# Reading an Antibody Interface on a DUF1830 Domain, One Mutation at a Time

Our target today is a DUF1830 domain-containing protein from Cyanophyceae, and our binder is an antibody Fv, made of a VH and a VL chain.

Target sequence: MEISVLPLVANHATTGLCYYQNATSQVQLLRIRQTLEKVIFPGDRILFHAAPEDTLDIYSSTPTGFMQIDRIACSQLQVIES

Starting design: VH: EVKLHQSGAELVNPGASVKISCKAPGYESLYYFIEWVKQRPGHGLEWIGEILPRINKINYNEKFKDKATFTADTSSNTAYMQLSSLTSDDSAVYYCAKYPEYYWGQGTTVTVSS VL: DIELTQSPSSMYASLGERVTITCKASQDVSSAVNWFQQKPGKSPKTLIYHSSFLGDGVPSRFSGSGSGQDYSLIISSLEFEDMGIYYCLQDIRLPFTFGGGTKLELK

A model of the two together, with the target as the first chain:
């Protein structure tokens, strides 16, 4: 949401613009090590900056807590700016 | 407290086109979907579609895919919706809103003359 | 398309009364439900987004709840300024769809 603009390492030369949507019916927690931590509700769509070597860790809510369900290379989430 | 500003009312002839603008405050607005919504008298709200200006990602409601065209000018933080081949059914108030909190514009009334 | 059915379509209520408006989706919408208030001649105003988050500047007498297919907007103590039409919207599956509206009038 609002913090999708601001993962806030000032080094724009090593980052690209990425897009992610929580297409599941579960609340997710997204992490990129030390630069992004965000709770994403079902259907939420975010844009964020990340280095292509970063990985997005995805945790889903379950009755017993958040469990990691995926890890995606941010290079796979890159989009082209208009 | 966040406000989107839309262009003024339009009185247009059938068959013509109209282009409605929606200016959002601040650079960060380019990173969020701008939603377009139609409201005719006696009909509730209809979702027309959306645009994410930063990457030009567009989703149209199929019902409006041949009626509405979305563009954006990132240098001016402005999204646009063009409505083509206007008929009386297009007479309505049109709104823009910024996802996901839905900060709304003030609305643009389009009246298609007979 | 996901259908949202609002109930009631219109109602009268007294100042200070607790008001509940419901929105039933034709399939699970996973709390991706938003509530708007529209007063005559005005644009919609966001009351609730993501089912339960209060919009900016919205009085605390408004709240939202629900899960799955069933969602509610609650006004804990009705005030004169709360007259208007209330709409729900689901924003999880394209095309996004609105409920038909609930007209709230004072007795």
């Amino acid at each position: 949401m609002e913090i999708s603009v601001l993962p806030l390492v000032a080094n724009h030369a090593t980052t690209g613009l990425c897009y992610y949507q929580n297409a599941t019916s579960q609340v997710q927690l997204l992490r990129i090590r030390q630069t992004l931590e965000k709770v994403i509700f079902p259907g939420d769509r975010i844009l964020f900056h990340a280095a292509p070597e970063d990985t997005l860790d995805i945790y889903s809510s379950t009755p017993t807590g958040f469990m990691q369900i995926d890890r995606i290379a941010c290079s796979q989430l890159q989009v082209i700016e208009s | 407290e966040v406000k989107l500003h839309q262009s003024g009312a339009e009185l247009v002839n059938p068959g013509a086109s109209v282009k409605i603008s929606c200016k959002a405050p601040g650079y960060e607005s380019l990173y969020y979907f701008i939603e377009w919504v139609k409201q005719r008298p006696g009909h509730g709200l209809e979702w027309i579609g959306e645009i994410l200006p930063r990457i030009n990602k567009i989703n149209y409601n199929e019902k409006f895919k041949d009626k509405a065209t979305f563009t954006a000018d990132t240098s001016s933080n402005t999204a646009y919706m063009q409505l083509s081949s206007l008929t009386s059914d297009d007479s309505a108030v049109y709104y823009c809103a910024k996802y996901p909190e839905y900060y709304w514009g003030q609305g643009t009334t389009v009246t298609v003359s007979s | 398309d996901i259908e949202l059915t609002q109930s009631p379509s219109s109602m009268y209520a007294s100042l200070g009364e607790r008001v509940t408006i419901t929105c039933k989706a034709s399939q699970d919408v996973s709390s991706a439900v938003n509530w708007f208030q529209q007063k005559p001649g005005k644009s919609p105003k966001t009351l609730i987004y993501h089912s339960s988050f209060l919009g900016d500047g919205v009085p605390s007498r408004f709240s939202g709840s629900g899960s799955g297919q069933d969602y509610s907007l609650i006004i804990s103590s009705l005030e004169f300024e709360d007259m208007g039409i209330y709409y729900c919207l689901q924003d999880i599956r394209l095309p996004f769809t609105f409920g038909g509206g609930t007209k709230l009038e004072l007795k």

Residues are numbered sequentially along each chain as shown, not by an antibody numbering scheme. Every structure and every effect on binding described here comes from a prediction model's scoring of the interface; nothing has been measured in a laboratory.

Let's look at the site. On the target, strand residues Leu17, Tyr19, Arg45 and Leu47 offer a mostly greasy surface with one positive charge in it. Around them lie loop residues, among them Phe41, Pro42, Glu81 and Ser82. In the starting model, VH covers most of this. VH Glu35 and Glu50 form salt bridges with target Arg45, VH Leu52 packs on Tyr19 and Leu47, and VH Arg54 reaches Glu81. VL sits to the side, against Phe41 and Pro42.

In each trial we mutate the best design so far, which I call the parent. Before I give each outcome, try to guess it.

## Trial 1: VH Phe33→Leu

We begin in CDR-H1. In the parent, VH Phe33 lies against target Arg45, and the mutation swaps its aromatic ring for a smaller aliphatic side chain. What would you expect?

The change is predicted to be strongly damaging, so the parent stays as it is. The model finds no placement of the variant that it trusts, so there are no new contacts to read. A likely reason is the loss of the flat aromatic surface that Phe33 lays against the arginine.

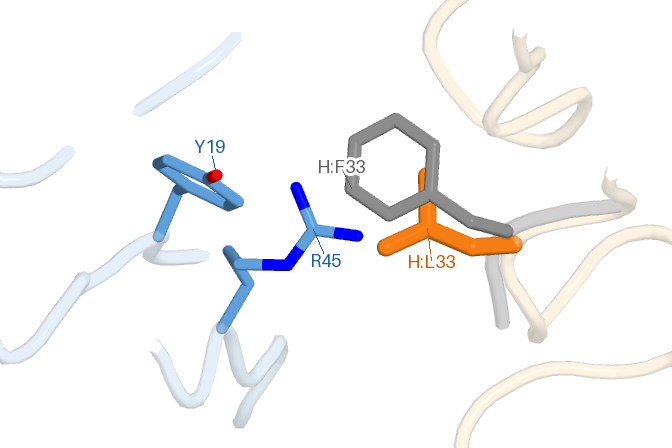
Close-up of VH Phe33→Leu with target Tyr19 and Arg45, the variant laid onto the earlier design's pose; the old side chain is gray, the new one orange and the target's residues blue. Dashes in these pictures mark polar contacts in a single prediction; the description keeps to bonds found in a majority of the models.

## Trial 2: VL Tyr49→Phe and VL Phe53→Met

Now two mutations together, both in VL. Framework residue Tyr49 packs on target Met1, and Phe53, in CDR-L2, packs on target Phe41.

The pair is predicted to be tolerated, scoring level with the parent, which we keep. VL Phe49 now only grazes Met1, while VL Met53 touches both Met1 and Phe41. Over in VH, Tyr32 lets go of target Val5. Perhaps one nonpolar side chain simply stands in for another at this edge, though the pair cannot tell us what each mutation does alone.

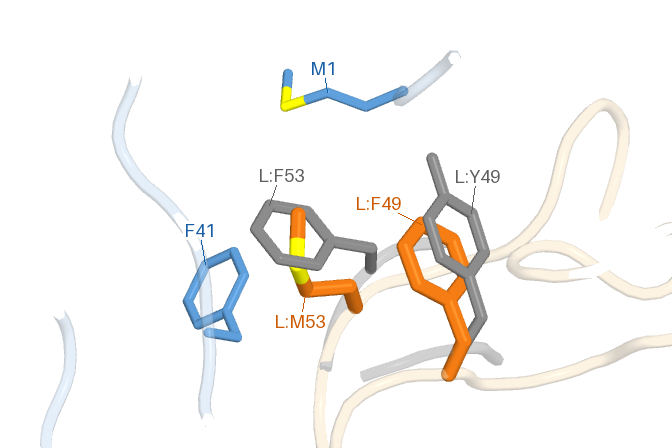
Close-up of VL Phe53→Met and VL Tyr49→Phe, with target Met1 and Phe41.

## Trial 3: VH Tyr99→Glu

We move to CDR-H3. VH Tyr99 hydrogen-bonds to target Asp44 and packs on target Arg45. The mutation replaces a large aromatic side chain with a negatively charged one.

In silico, the variant outperforms the parent by a wide margin. It becomes the new parent, and Glu99 is carried forward. VH Glu99 forms a salt bridge with Arg45, VH Arg54 gains a backbone hydrogen bond to Ser82, and VL Ile92 now packs on Gly43. Opposite charges meeting at Arg45 probably account for part of the gain.

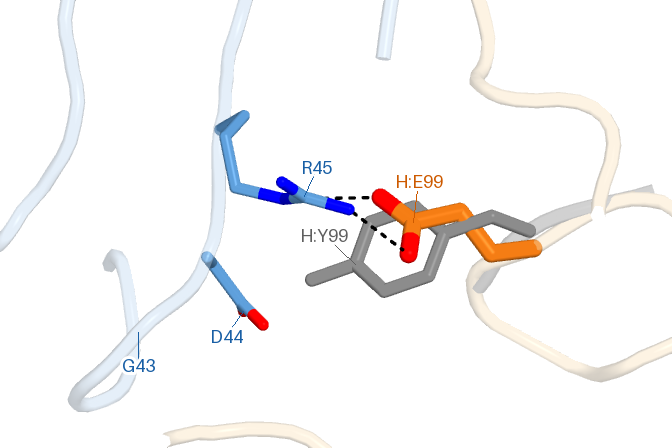
Close-up of VH Tyr99→Glu, with target Gly43, Asp44 and Arg45.

## Trial 4: VH Lys57→Ser

In CDR-H2, VH Lys57 lays its long side chain along target Tyr19. Serine is far shorter. Does that matter?

According to the model, very much: the variant is expected to be a far weaker binder, and the parent is kept. No trustworthy pose comes back. The simplest inference is that serine is too short to cover the tyrosine as lysine does.

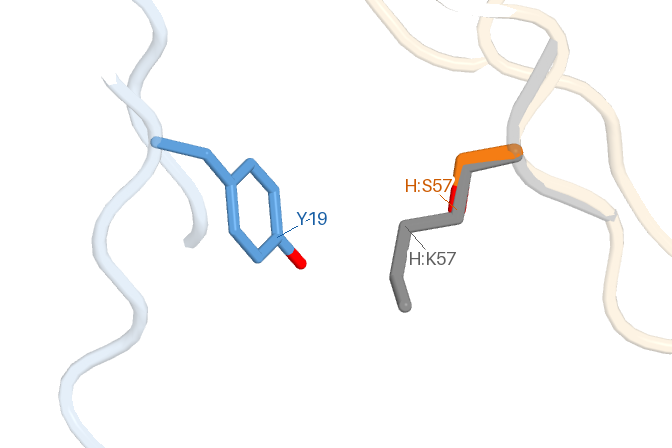
Close-up of VH Lys57→Ser with target Tyr19, the variant laid onto the earlier design's pose.

## Trial 5: VL Ser30→Ile

Back to VL, this time in CDR-L1. VL Ser30 is a small polar residue resting on target Ser25 and Pro42, and isoleucine would bring more greasy bulk to the same place.

The variant scores below the parent, a plain loss but not a collapse, so Ser30 stays. Yet VL Ile30 touches the same two residues, and VH Tyr31 even gains packing on target His49. The contacts don't explain this result, and I would rather leave it open.

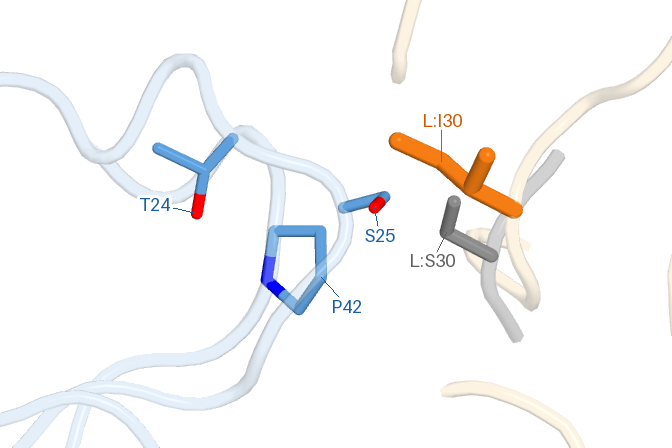
Close-up of VL Ser30→Ile, with target Thr24, Ser25 and Pro42.

## Trial 6: VH Pro53→Asp

VH Pro53 sits in the CDR-H2 loop, where its backbone hydrogen-bonds to target Ser82. The mutation puts a flexible, charged residue in place of a rigid one.

It is predicted to be severely harmful, and the parent is unchanged. The backbone hydrogen bond to Ser82 is still there, so its loss cannot be the cause. Elsewhere, VH Tyr31 trades its hydrogen bond to His49 for packing on Val5. One possible reason is that the loop loses the stiffness proline gives it.

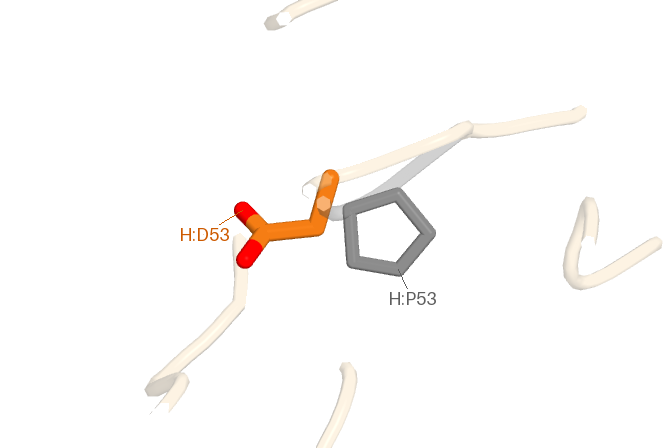
Close-up of VH Pro53→Asp, the old binder laid onto the new pose; no target residue is close enough to be drawn.

## Trial 7: VH Glu50→Trp

VH Glu50, also in CDR-H2, is one of the acids holding target Arg45 through a salt bridge. Tryptophan is large, aromatic and uncharged.

This variant underperforms badly in silico, and Glu50 remains in the parent. Again the model cannot settle on a pose. Losing a negative charge opposite the arginine, and adding so much bulk, would both be expected to hurt.

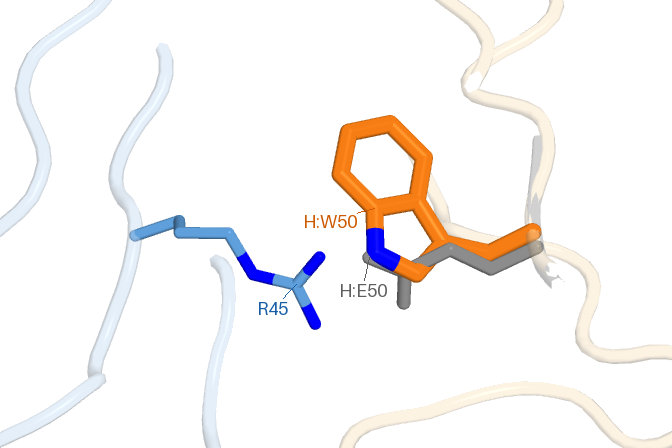
Close-up of VH Glu50→Trp, with target Arg45.

## Trial 8: VH Arg54→Tyr

Next comes the tip of CDR-H2. VH Arg54 packs on target Leu47, forms a salt bridge with Glu81, and hydrogen-bonds to Ser82 through its backbone. Tyrosine gives up the charge but keeps a polar group.

The mutation is predicted to be damaging, though not drastically, and the parent holds. VH Tyr54 packs on Leu17 and Glu81, hydrogen-bonds to Glu81, and keeps backbone bonding with Ser82. Its packing on Leu47 is gone, as is the backbone hydrogen bond from VH Pro53 to Ser82. The new hydrogen bond probably doesn't make up for the lost salt bridge and packing.

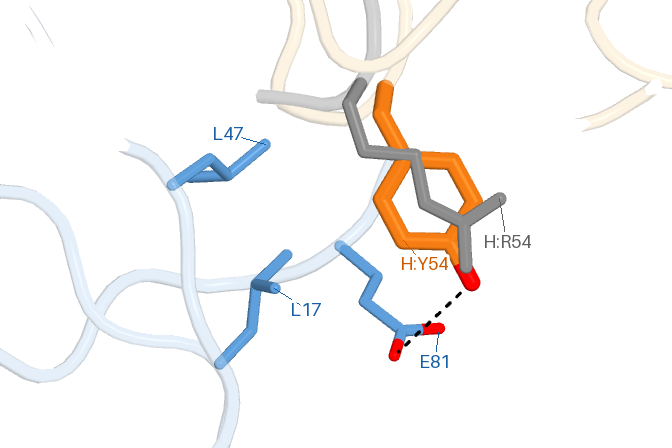
Close-up of VH Arg54→Tyr, with target Leu17, Leu47 and Glu81.

## Trial 9: VH Arg54→Leu

Same position, same parent, another side chain. Leucine can form neither a salt bridge nor a side-chain hydrogen bond with target Glu81. Where would you place it relative to arginine?

The model scores it above the parent, a clear gain. This is our new parent, carrying Leu54 along with Glu99. VH Leu54 packs on Leu17, Leu47 and Glu81 and keeps backbone bonding with Ser82. VH Tyr31 picks up His49, while VH Pro53 loses its backbone hydrogen bond to Ser82. It seems that nonpolar packing against two leucines can be worth more here than the salt bridge.

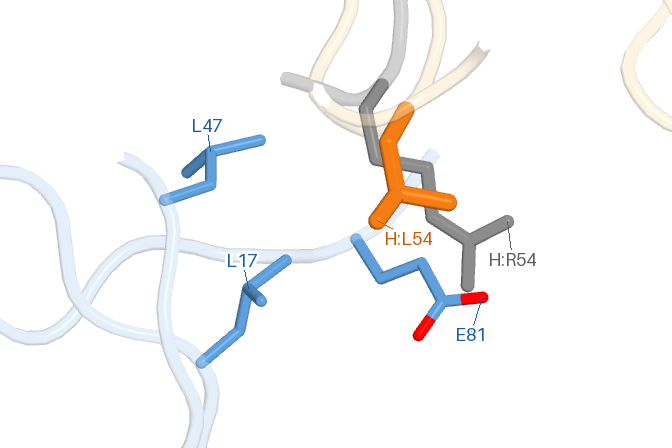
Close-up of VH Arg54→Leu, with target Leu17, Leu47 and Glu81.

## Trial 10: VH Leu54→Phe and VH Glu99→Gln

Two mutations at positions we now know. VH Leu54 packs on target Leu17, Leu47 and Glu81, and VH Glu99 holds Arg45 by a salt bridge. One becomes aromatic, and the other loses its charge.

Together they are predicted to be highly damaging, so both are dropped. VH Phe54 keeps all of leucine's listed contacts, and VH Gln99 still hydrogen-bonds to Arg45, but VH Asn56 loses its backbone hydrogen bond to Ser82. A bulkier ring and a missing charge are both plausible culprits, and this trial can't separate them.

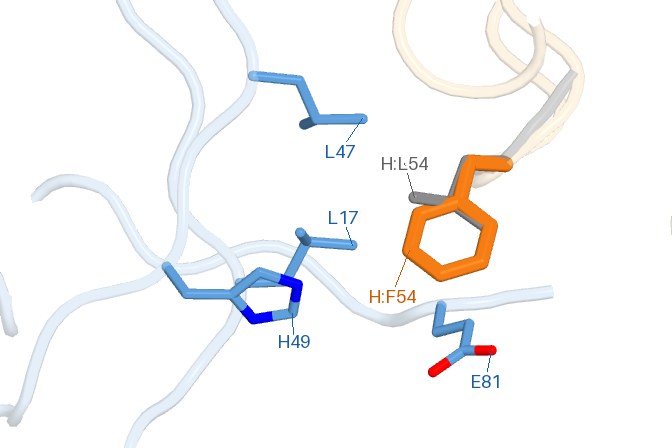
Close-up of VH Leu54→Phe, with target Leu17, Leu47, His49 and Glu81.

## Trial 11: VH Leu52→Phe

VH Leu52 is in CDR-H2, packed on target Tyr19 and Leu47. Phenylalanine is also nonpolar, but larger.

The variant is expected to be a much weaker binder, and Leu52 is retained. No dependable pose emerges. Since greasy character is preserved, size or shape is the likelier problem.

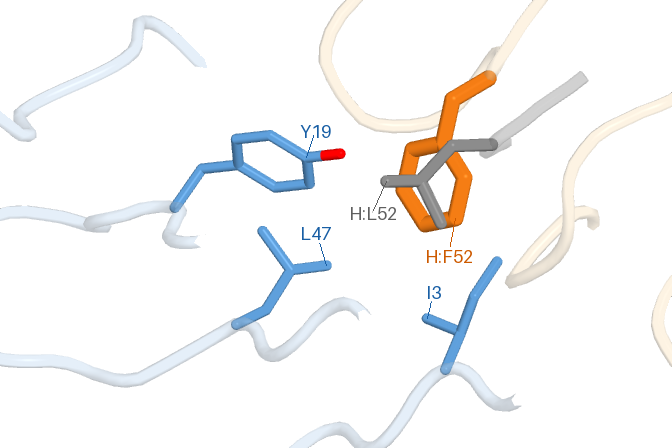
Close-up of VH Leu52→Phe, with target Ile3, Tyr19 and Leu47.

## Trial 12: VH Phe33→Asp and VH Glu99→Gln

This pair shifts negative charge around target Arg45. In the parent, VH Phe33 packs on the arginine and VH Glu99 forms a salt bridge with it.

The model puts the double variant far below the parent, which survives intact. VH Asp33 does form a salt bridge with Arg45, but VH Glu35 loses its own, and VH Gln99 merely brushes Asp44. VH Ile55 gains packing on Tyr19, while VH Asn56 drops its backbone hydrogen bond to Ser82. A new charge may not repay the lost ring and salt bridges, though the two mutations remain entangled.

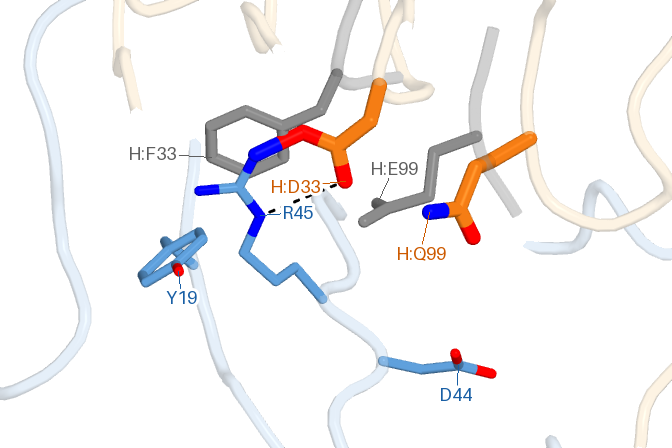
Close-up of VH Phe33→Asp and VH Glu99→Gln, with target Tyr19, Asp44 and Arg45.

## Trial 13: VH Ile55→Phe

VH Ile55 packs on target Leu17, Leu47 and Val79, and its backbone hydrogen-bonds to Ser82. Here too, a branched aliphatic side chain gives way to an aromatic ring.

The change is predicted to be very harmful, and Ile55 stays. The model offers no pose it stands behind. The ring is probably too bulky for a place that isoleucine fills.

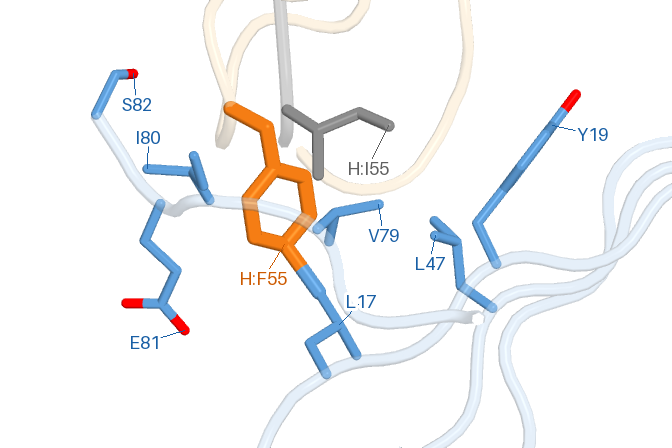
Close-up of VH Ile55→Phe, with target Leu17, Tyr19, Leu47, Val79, Ile80, Glu81 and Ser82.

## Trial 14: VH Pro53→Leu

We return to VH Pro53, which in the current parent comes only loosely near target Ser82. Leucine is nonpolar too, but lacks proline's rigid ring.

The variant underperforms in silico by a plain margin, and proline is kept. VH Leu53 sits just as loosely by Ser82. The losses are elsewhere: the salt bridge from VH Glu99 to Arg45, and VL Ile92's packing on Gly43. Lost loop stiffness would fit this result and the aspartate one alike, but it remains an inference.

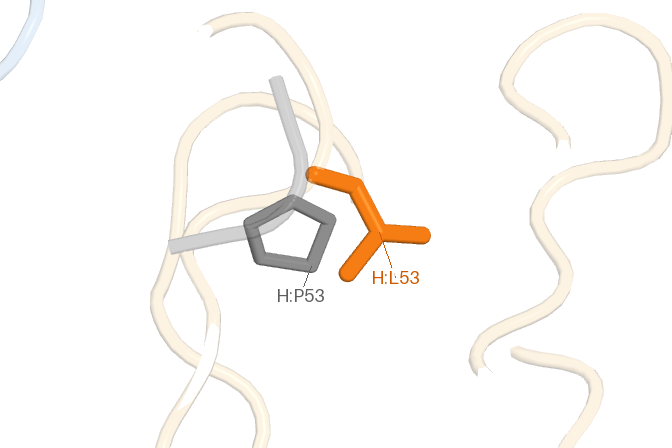
Close-up of VH Pro53→Leu; no target residue is close enough to be drawn.

## Trial 15: VH Glu99→His

VH Glu99 forms its salt bridge with target Arg45. Histidine is weakly basic, so it cannot replace that interaction. Any guesses?

It is predicted to be harmless: the score hardly moves, and the parent keeps Glu99. VH His99 packs on Asp44 instead. The salt bridge can't be the whole story at this position, then; contact with the neighboring acid may compensate.

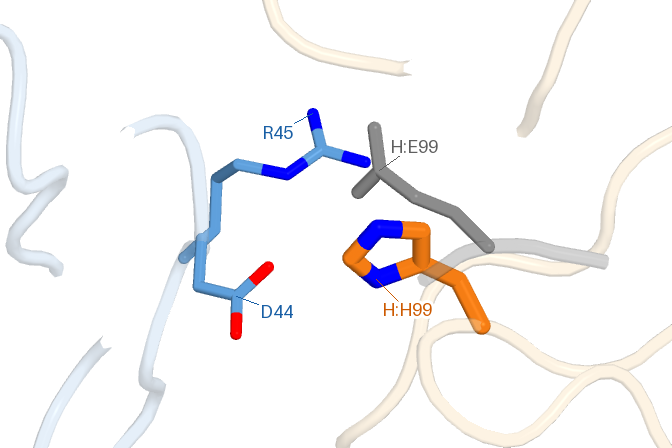
Close-up of VH Glu99→His, with target Asp44 and Arg45.

## Trial 16: VL Tyr49→Asn and VL Arg93→Glu

Two VL mutations, at positions where neither parent residue makes a steady contact with the target. Tyr49 is in the framework and Arg93 in CDR-L3, where the mutation reverses the charge.

The pair is predicted to be advantageous, a clear step up. Both mutations are carried into the new parent. Still, neither VL Asn49 nor VL Glu93 makes a steady target contact, and VL Ile92 even loses Gly43. The contacts offer no explanation, nor can we say which mutation matters.

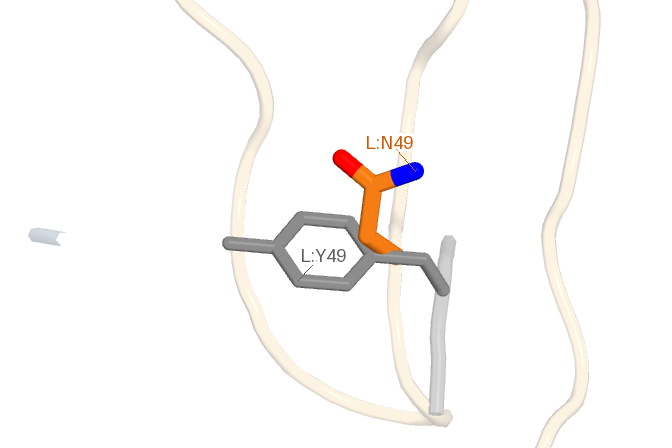
Close-up of VL Tyr49→Asn; no target residue is close enough to be drawn.

## Trial 17: VL Ala32→Ser and VL Phe53→Leu

In CDR-L1, VL Ala32 just reaches target Pro42; in CDR-L2, VL Phe53 packs on target Phe41. The mutations add a hydroxyl at one position and remove a ring at the other.

The outcome is predicted to be neutral, and the parent is left alone. VL Ser32's side chain hydrogen-bonds to the backbone of Pro42, and VL Leu53 still packs on Phe41, but VL His50 loses its packing on Pro42. Small gains and losses may cancel here.

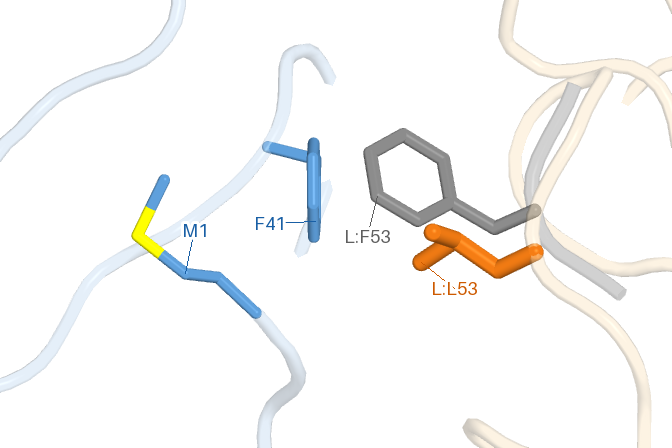
Close-up of VL Phe53→Leu, with target Met1 and Phe41.

## The final design

The best design is therefore the parent from trial 16, with VH Leu54 and Glu99 and VL Asn49 and Glu93. It is predicted to be a far stronger binder than the starting design.

Final design: VH: EVKLHQSGAELVNPGASVKISCKAPGYESLYYFIEWVKQRPGHGLEWIGEILPLINKINYNEKFKDKATFTADTSSNTAYMQLSSLTSDDSAVYYCAKEPEYYWGQGTTVTVSS VL: DIELTQSPSSMYASLGERVTITCKASQDVSSAVNWFQQKPGKSPKTLINHSSFLGDGVPSRFSGSGSGQDYSLIISSLEFEDMGIYYCLQDIELPFTFGGGTKLELK

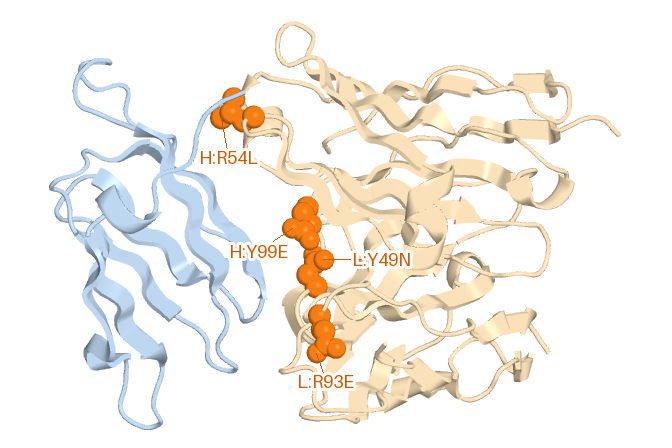
The whole final complex, target pale blue and binder pale orange, with the side chains that differ from the start as orange spheres.

## What this target wants from a binder

The predictions favor a VH-led interface built around target Arg45. Negative charge suits it: VH Glu35 and Glu50 both form salt bridges there, and replacing Glu50 with tryptophan is predicted to be very costly. At VH 99, glutamate is strongly favored over tyrosine, yet histidine does about as well, so an acid is a good choice rather than a strict requirement. VH 33 should stay phenylalanine, since leucine alone fares far worse; aspartate was tried only alongside another mutation.

Beside the arginine, Leu17, Tyr19 and Leu47 ask for compact aliphatic side chains. Keep leucine at VH 52 and isoleucine at VH 55, and avoid phenylalanine at both. At VH 54, leucine beats arginine, and arginine beats tyrosine; phenylalanine remains unresolved because it came with a second mutation. VH 57 needs a long side chain such as lysine over Tyr19, not serine. VH 53 is best left as proline. Near Ser82, the binder's backbone does much of the bonding, so the CDR-H2 loop deserves protection.

The VL side seems more forgiving. Position 53 accepts phenylalanine, methionine or leucine against Phe41, though the last two were tested only in pairs. Serine is favored over isoleucine at VL 30. The gain from VL Asn49 and Glu93 belongs to the pair, and its cause is unknown.

One loose end is that VH Glu101 lies close to target Glu2 in the final model. Like charges repel, so that untested position would be a sensible place to look next.